User: A lysine stands on a strand of my target, beside a histidine and near a helix. The target is a HicA family toxin of a type II toxin-antitoxin system from Bacteroidaceae, and the binder is a nanobody.

Target: MILIFVSLRRGSSVLHNFFVKLLKRKEAGVKYNELERLLKKAGCKLVDDGGRHPTWFSPKTGKHFQTSHHKSEEVKPGTLKSIKRDAGID

Starting nanobody: QVQLQESGGGLVQAGGSLRLSCAASGTGVSSYDMGWYRQAPGKEREFVATILPNGITYYADSVKGRFTISRDNAKNTVYLQMNSLKPEDTAVYYCAVLPRSIVNGKITEDYWGQGTQVTVSS

Reply: That lysine is target K63, counting sequentially along each chain, without antibody numbering. All structures and binding outcomes here are computed predictions, not assay measurements. Mutated positions belong to the binder, and the residues they touch to the target. The parent sequence is the best design so far.

User: CDR3's D110 forms a salt bridge with K63. Is the target bound less tightly after D to S at position 110?

Reply: Yes, far less tightly in the prediction. No reliable pose emerges, probably because neutral serine cannot replace the charge pairing.

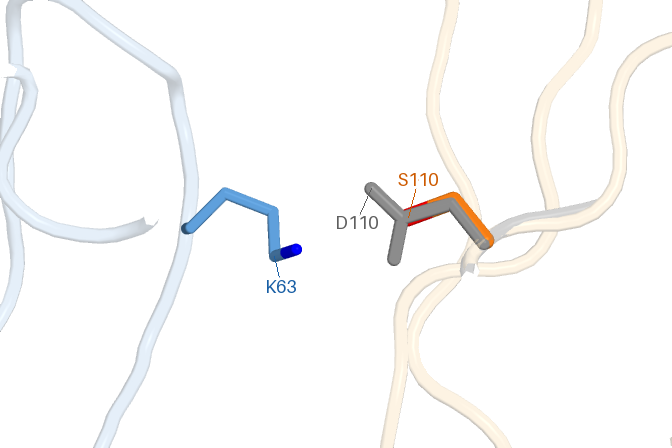
D to S at position 110 near target K63, overlaid on the parent's pose, with the old side chain gray, the new orange and the target blue. Throughout, dashed lines are the polar contacts of just the one model drawn; the discussion ignores those that don't recur across predictions.

User: In CDR3, S101 hydrogen-bonds to D86 and Q66's backbone, while I107 grazes G78, S82 and R85. How do S to G at position 101 and I to Y at position 107 alter recognition?

Reply: Predicted recognition worsens. Y107 rests on S82, but G101 makes only glancing contacts, and binder T50 and L98 lose theirs. The missing hydroxyl may matter, though either mutation could be responsible.

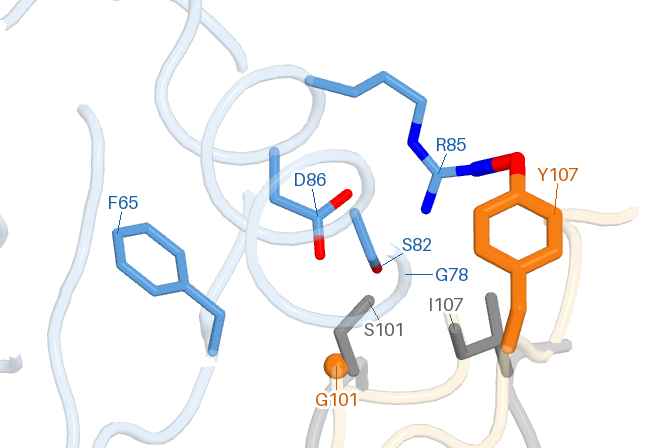
S to G at position 101 and I to Y at position 107, near target S82 and D86.

User: CDR3's E109 brushes R85. Does E to R at position 109 improve on the parent sequence?

Reply: No, predicted binding is on a par. The pose changes and R109 finds no lasting contact, so that light touch seems dispensable.

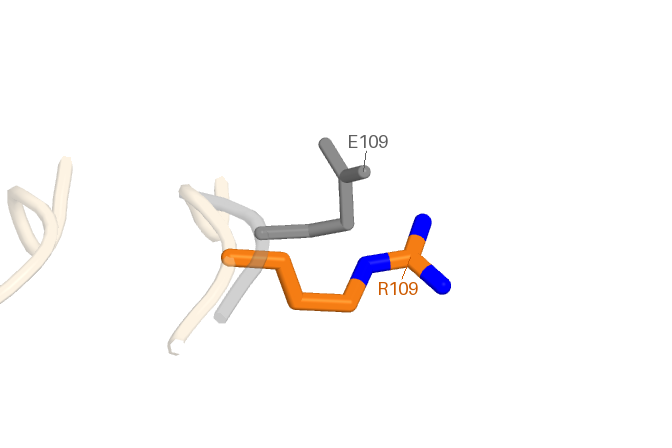
E to R at position 109, with the parent overlaid on the new pose.

User: Back to S101, the partner of Q66 and D86: is binding stronger or weaker with S to N at position 101?

Reply: Neither; it is modelled as about equal. Asparagine keeps the backbone bond to Q66 and hydrogen-bonds to S82 instead of D86, apparently a fair exchange.

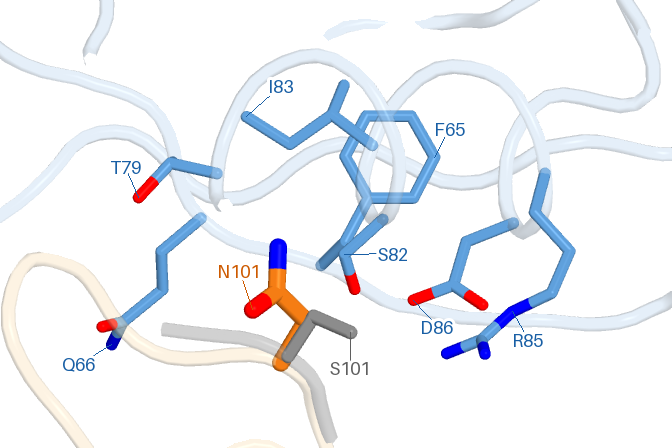
S to N at position 101, near target Q66, S82 and D86.

User: I107 only skims the helix. Does I to V at position 107 loosen binding?

Reply: No, the predicted hold is equally tight. Valine still skims S82 and R85, while binder N104 gains contacts with K76 and T79. Trimming so marginal a side chain seems harmless.

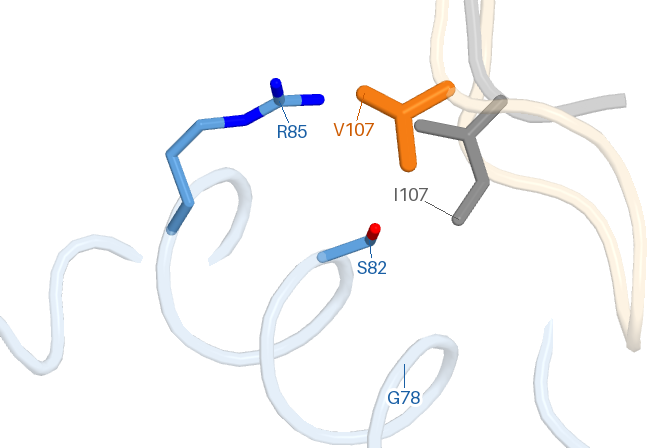
I to V at position 107, near target G78, S82 and R85.

User: How does S to E at position 101, replacing the hydroxyl bonded to D86, affect recognition?

Reply: Predicted recognition worsens sharply, with no dependable pose. A longer, negative side chain is probably repelled by target D86.

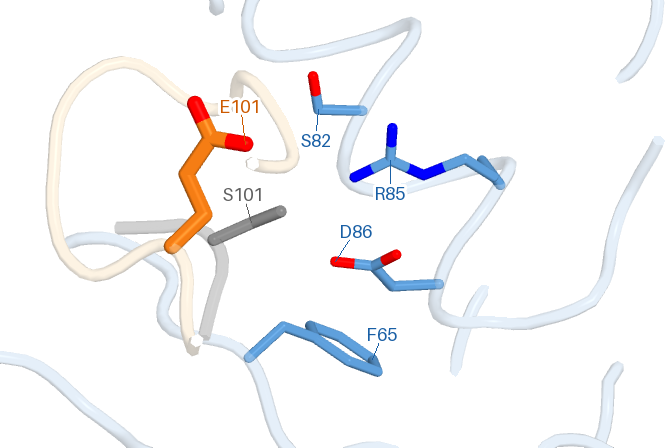
S to E at position 101 on the parent's pose, near target S82 and D86.

User: CDR3's P99 lightly touches K63. Does P to G at position 99 improve binding?

Reply: Yes, predicted binding improves, and this becomes the parent sequence. G99's backbone hydrogen-bonds to K63, and binder S101 gains hydrogen bonds to S82 and packing on I83. Removing proline's ring plausibly lets the loop settle against the helix.

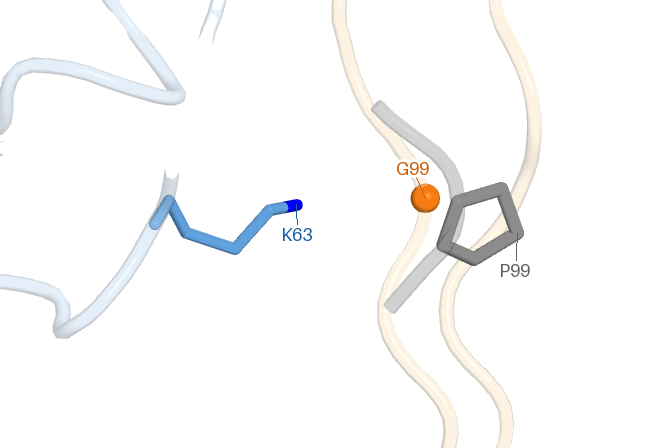
P to G at position 99, near target K63.

User: CDR3's R100 lies against H64, and D110 pairs with K63. Stronger or weaker with R to Y at position 100 and D to G at position 110?

Reply: Much weaker, by prediction. The pose shifts, Y100 just reaches V47, and G110 holds nothing steadily. The lost salt bridge is a likely cause, though tyrosine may contribute.

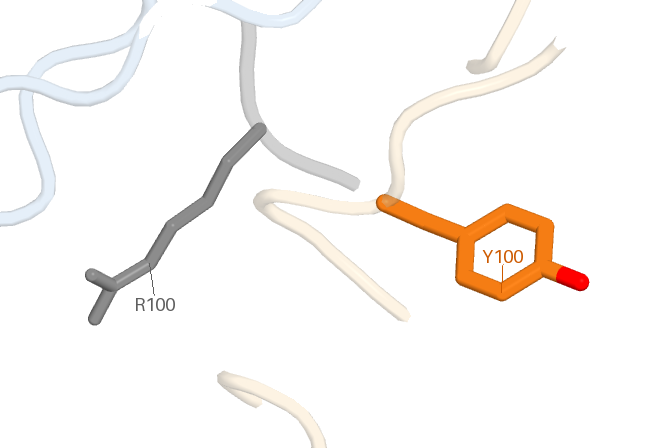
R to Y at position 100, with the parent overlaid on the new pose.

User: S101 now meets Q66, S82, I83 and D86, and neighbouring I102 leans on Q66. Is binding looser after S to D at position 101 and I to M at position 102?

Reply: Yes, predicted binding is far looser, without a trustworthy pose. As with glutamate, an acid facing target D86 is suspect, but methionine's share is unknown.

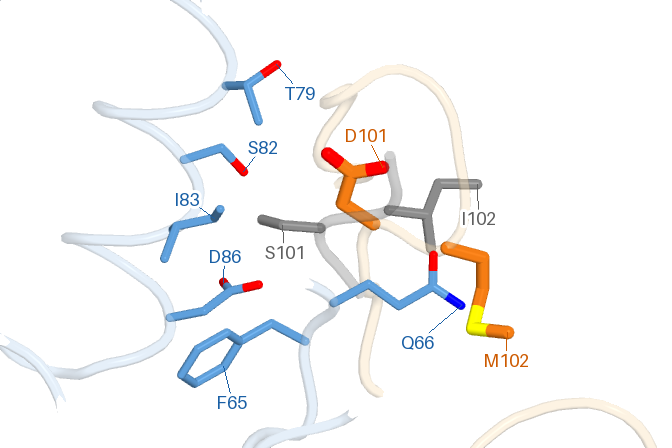
S to D at position 101 and I to M at position 102 on the parent's pose, near target Q66 and D86.

User: I102 contacts Q66, and I107 now rests on S82. What happens to recognition with I to L at position 102 and I to V at position 107?

Reply: Predicted recognition is essentially unchanged. Leucine keeps the Q66 contact and valine grazes S82 and R85, as suits conservative swaps.

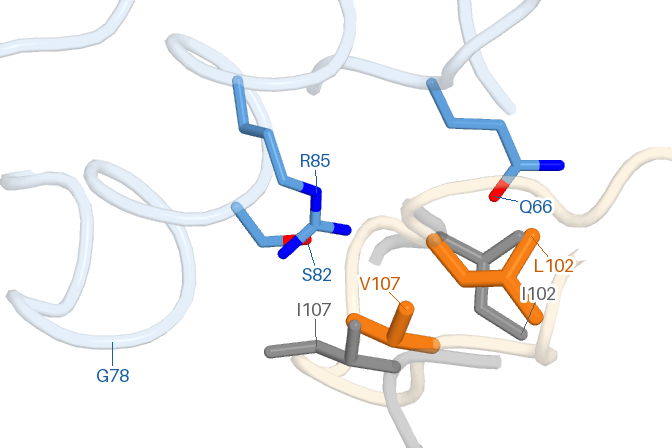
I to L at position 102 and I to V at position 107, near target Q66 and S82.

User: I107 touches S82 and D110 bridges to K63. Is binding improved by I to M at position 107 and D to S at position 110?

Reply: No, predicted binding declines steeply, and no convincing pose forms. Serine at 110 does this alone in the starting sequence, so methionine need not be the cause.

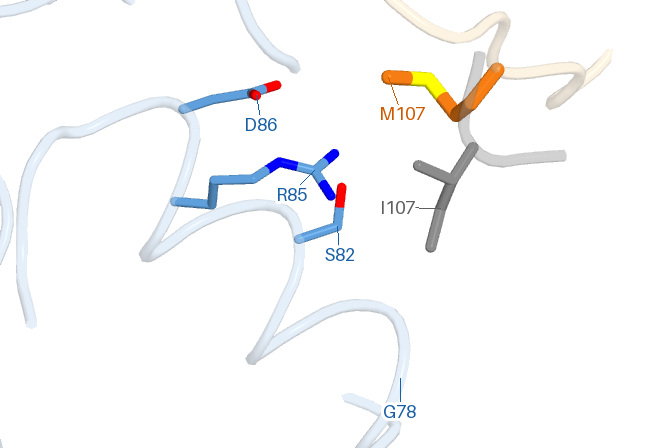
I to M at position 107 on the parent's pose, near target S82 and R85.

User: CDR2's Y58 covers F57 and H64, and G99's backbone bonds to K63. Stronger or weaker with Y to T at position 58 and G to D at position 99?

Reply: Weaker, in the model. D99 keeps the backbone bond, but T58 reaches only F57, and binder V103 loses Q66 and T67. The missing ring or an altered loop could explain it.

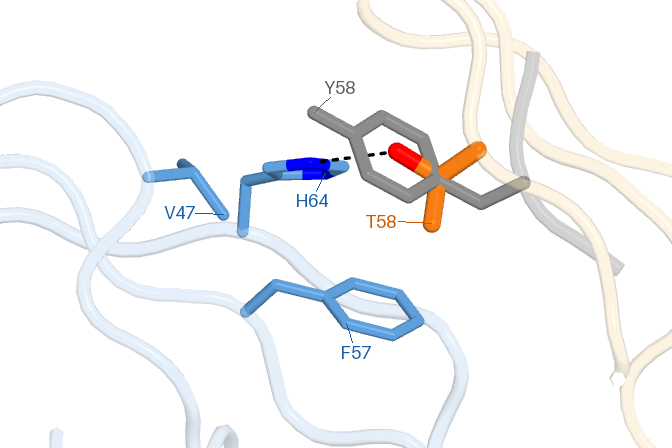
Y to T at position 58, near target V47, F57 and H64.

User: Does I to L at position 102 alone, against Q66, loosen the hold?

Reply: No, predicted binding is equally tight. Leucine sits on Q66 too, so the branching seems unimportant.

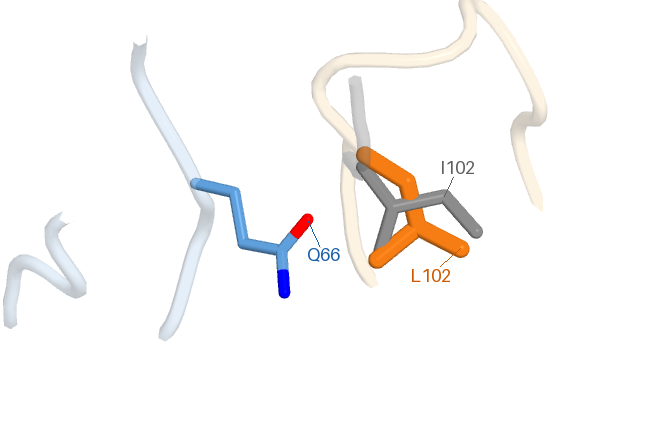
I to L at position 102, near target Q66.

User: How does I to P at position 107, which rests on S82, change recognition?

Reply: Predicted recognition worsens. Proline still touches S82, and binder S101 gains a bond to I83's backbone, but binder L98 leaves K63 and I102 leaves Q66. The ring may constrain this parent's loop awkwardly.

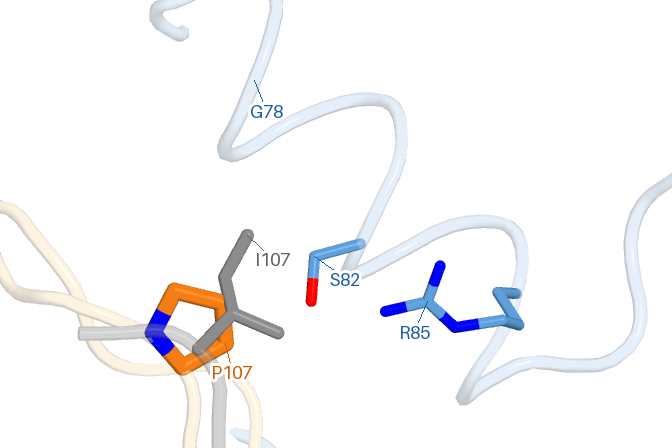
I to P at position 107, near target G78, S82 and R85.

User: The binder's Y32, in CDR1, has no steady contact, while I102 touches Q66. Do Y to R at position 32 and I to L at position 102 improve binding?

Reply: Yes, predicted binding improves, and both enter the parent sequence. L102 keeps Q66, R32 makes no steady contact, and binder T50 loses its bond to G62 and V103 its packing on Q66. Leucine alone is neutral, which points to arginine or the combination, but the contacts do not explain the gain.

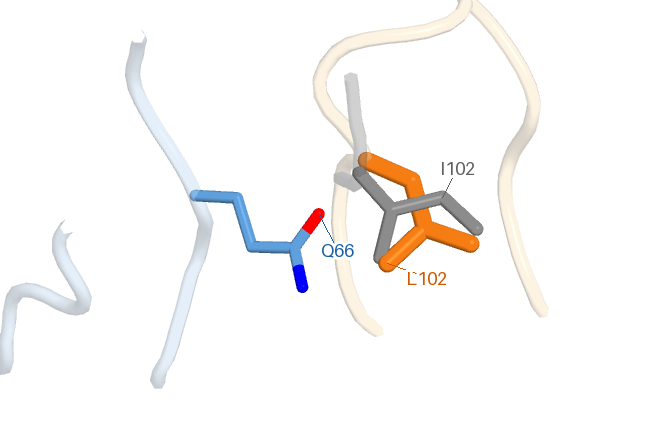
I to L at position 102, beside target Q66.

User: CDR3's V103 nestles against H53, T67 and S68, its backbone bonded to Q66. Stronger or weaker with V to R at position 103?

Reply: About equal, as predicted. Arginine loses T67 but adds a hydrogen bond to S68 and a salt bridge to E73, while binder R100 pairs with D49. Exposed charge pairs may barely repay the water they displace.

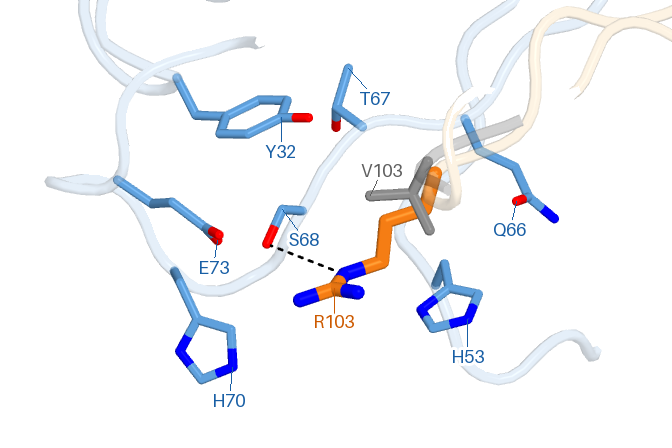
V to R at position 103, near target H53, S68 and E73.

User: CDR1's D33 brushes H64, and S101 bonds to Q66, S82 and D86. Is binding less tight after D to E at position 33 and S to I at position 101?

Reply: Yes, less tight in the prediction. E33 hydrogen-bonds to H64. I101 keeps the Q66 bond and packs against F65 and the helix, but loses the bonds to S82 and D86, while binder L98 and I107 lose contacts. Those polar bonds may outweigh extra packing, though neither mutation is isolated.

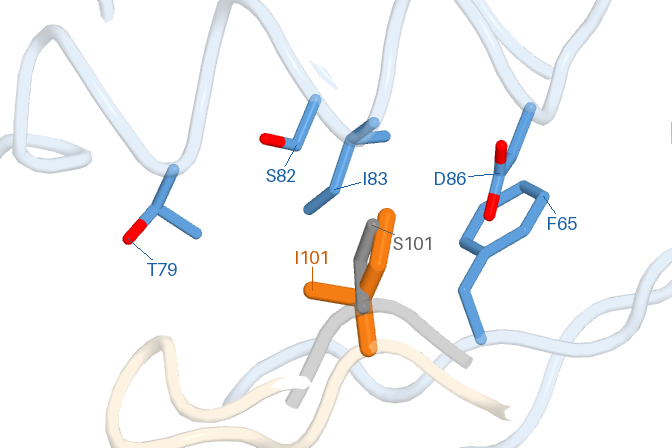
S to I at position 101, near target F65, S82, I83 and D86.

User: Y58 lies over V47, F57 and H64, and L102 on Q66. How do Y to F at position 58 and L to F at position 102 alter recognition?

Reply: Predicted recognition stays about the same. Both rings retain those contacts, and binder R100 pairs with D49. Tyrosine's hydroxyl appears dispensable.

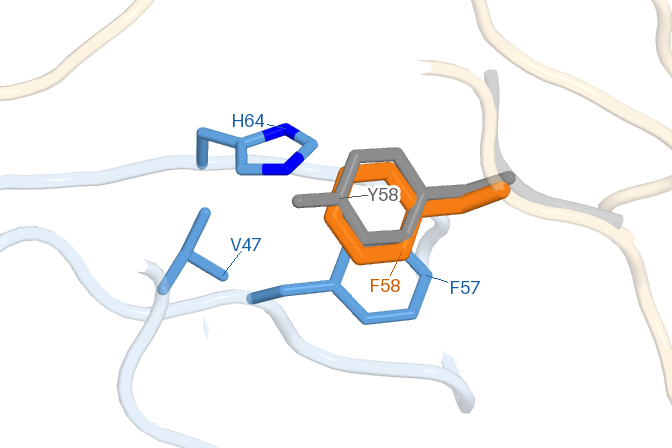
Y to F at position 58, near target V47, F57 and H64.

User: I107 still rests on S82. Does I to P at position 107 improve on the present parent sequence?

Reply: Yes, predicted binding improves, and proline is kept. It only grazes S82, but binder S101 gains a bond to I83's backbone and V103 regains its packing on Q66. This time binder positions 98 and 102 keep their contacts, so proline's effect seems to depend on the surrounding sequence.

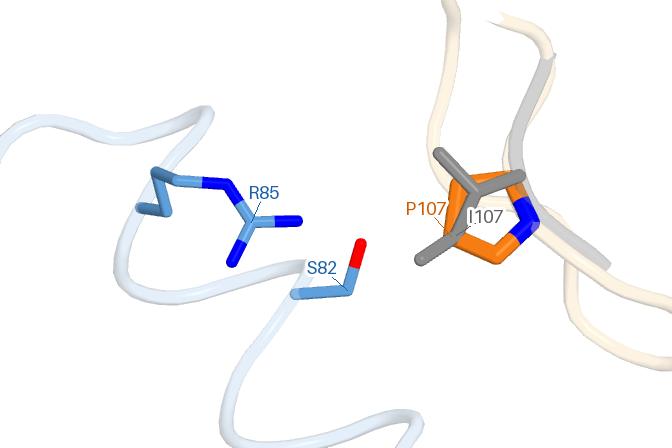
I to P at position 107, near target S82 and R85.

User: Which design is best overall, and what does this target want?

Reply: The best combines Y to R at position 32, P to G at position 99, I to L at position 102 and I to P at position 107. Its predicted binding is far better than the start's, with a confidently modelled interface.

Final nanobody: QVQLQESGGGLVQAGGSLRLSCAASGTGVSSRDMGWYRQAPGKEREFVATILPNGITYYADSVKGRFTISRDNAKNTVYLQMNSLKPEDTAVYYCAVLGRSLVNGKPTEDYWGQGTQVTVSS

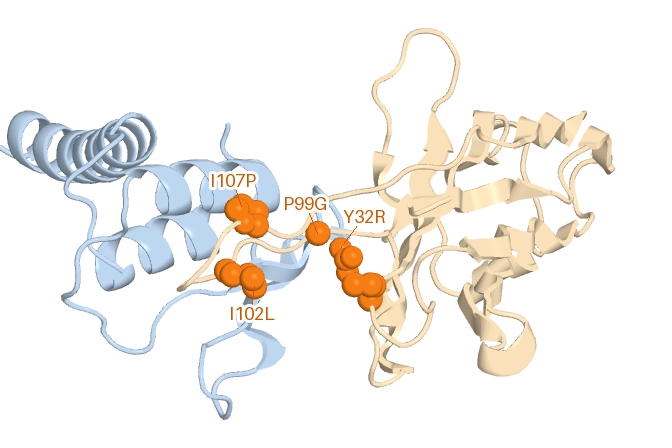
The final complex, target pale blue and binder pale orange, with changed side chains as orange spheres.

The predictions favor an acid at binder 110 to pair with target K63, glycine at 99 with its backbone bonded to that lysine, and a small, neutral, polar residue at 101, with serine linking target Q66, S82, I83 and D86. They favor keeping an aromatic ring at 58 over target F57 and H64. Framework Y37 and F47, never varied, cover target T61 and its surroundings.

Binder 102 accepts several hydrophobic side chains, and 103 takes valine or arginine. Arginine at 32 and proline at 107 are favored only in the combination described. Above all, the predictions argue against removing the charge at 110 or placing an acid at 101, opposite target D86.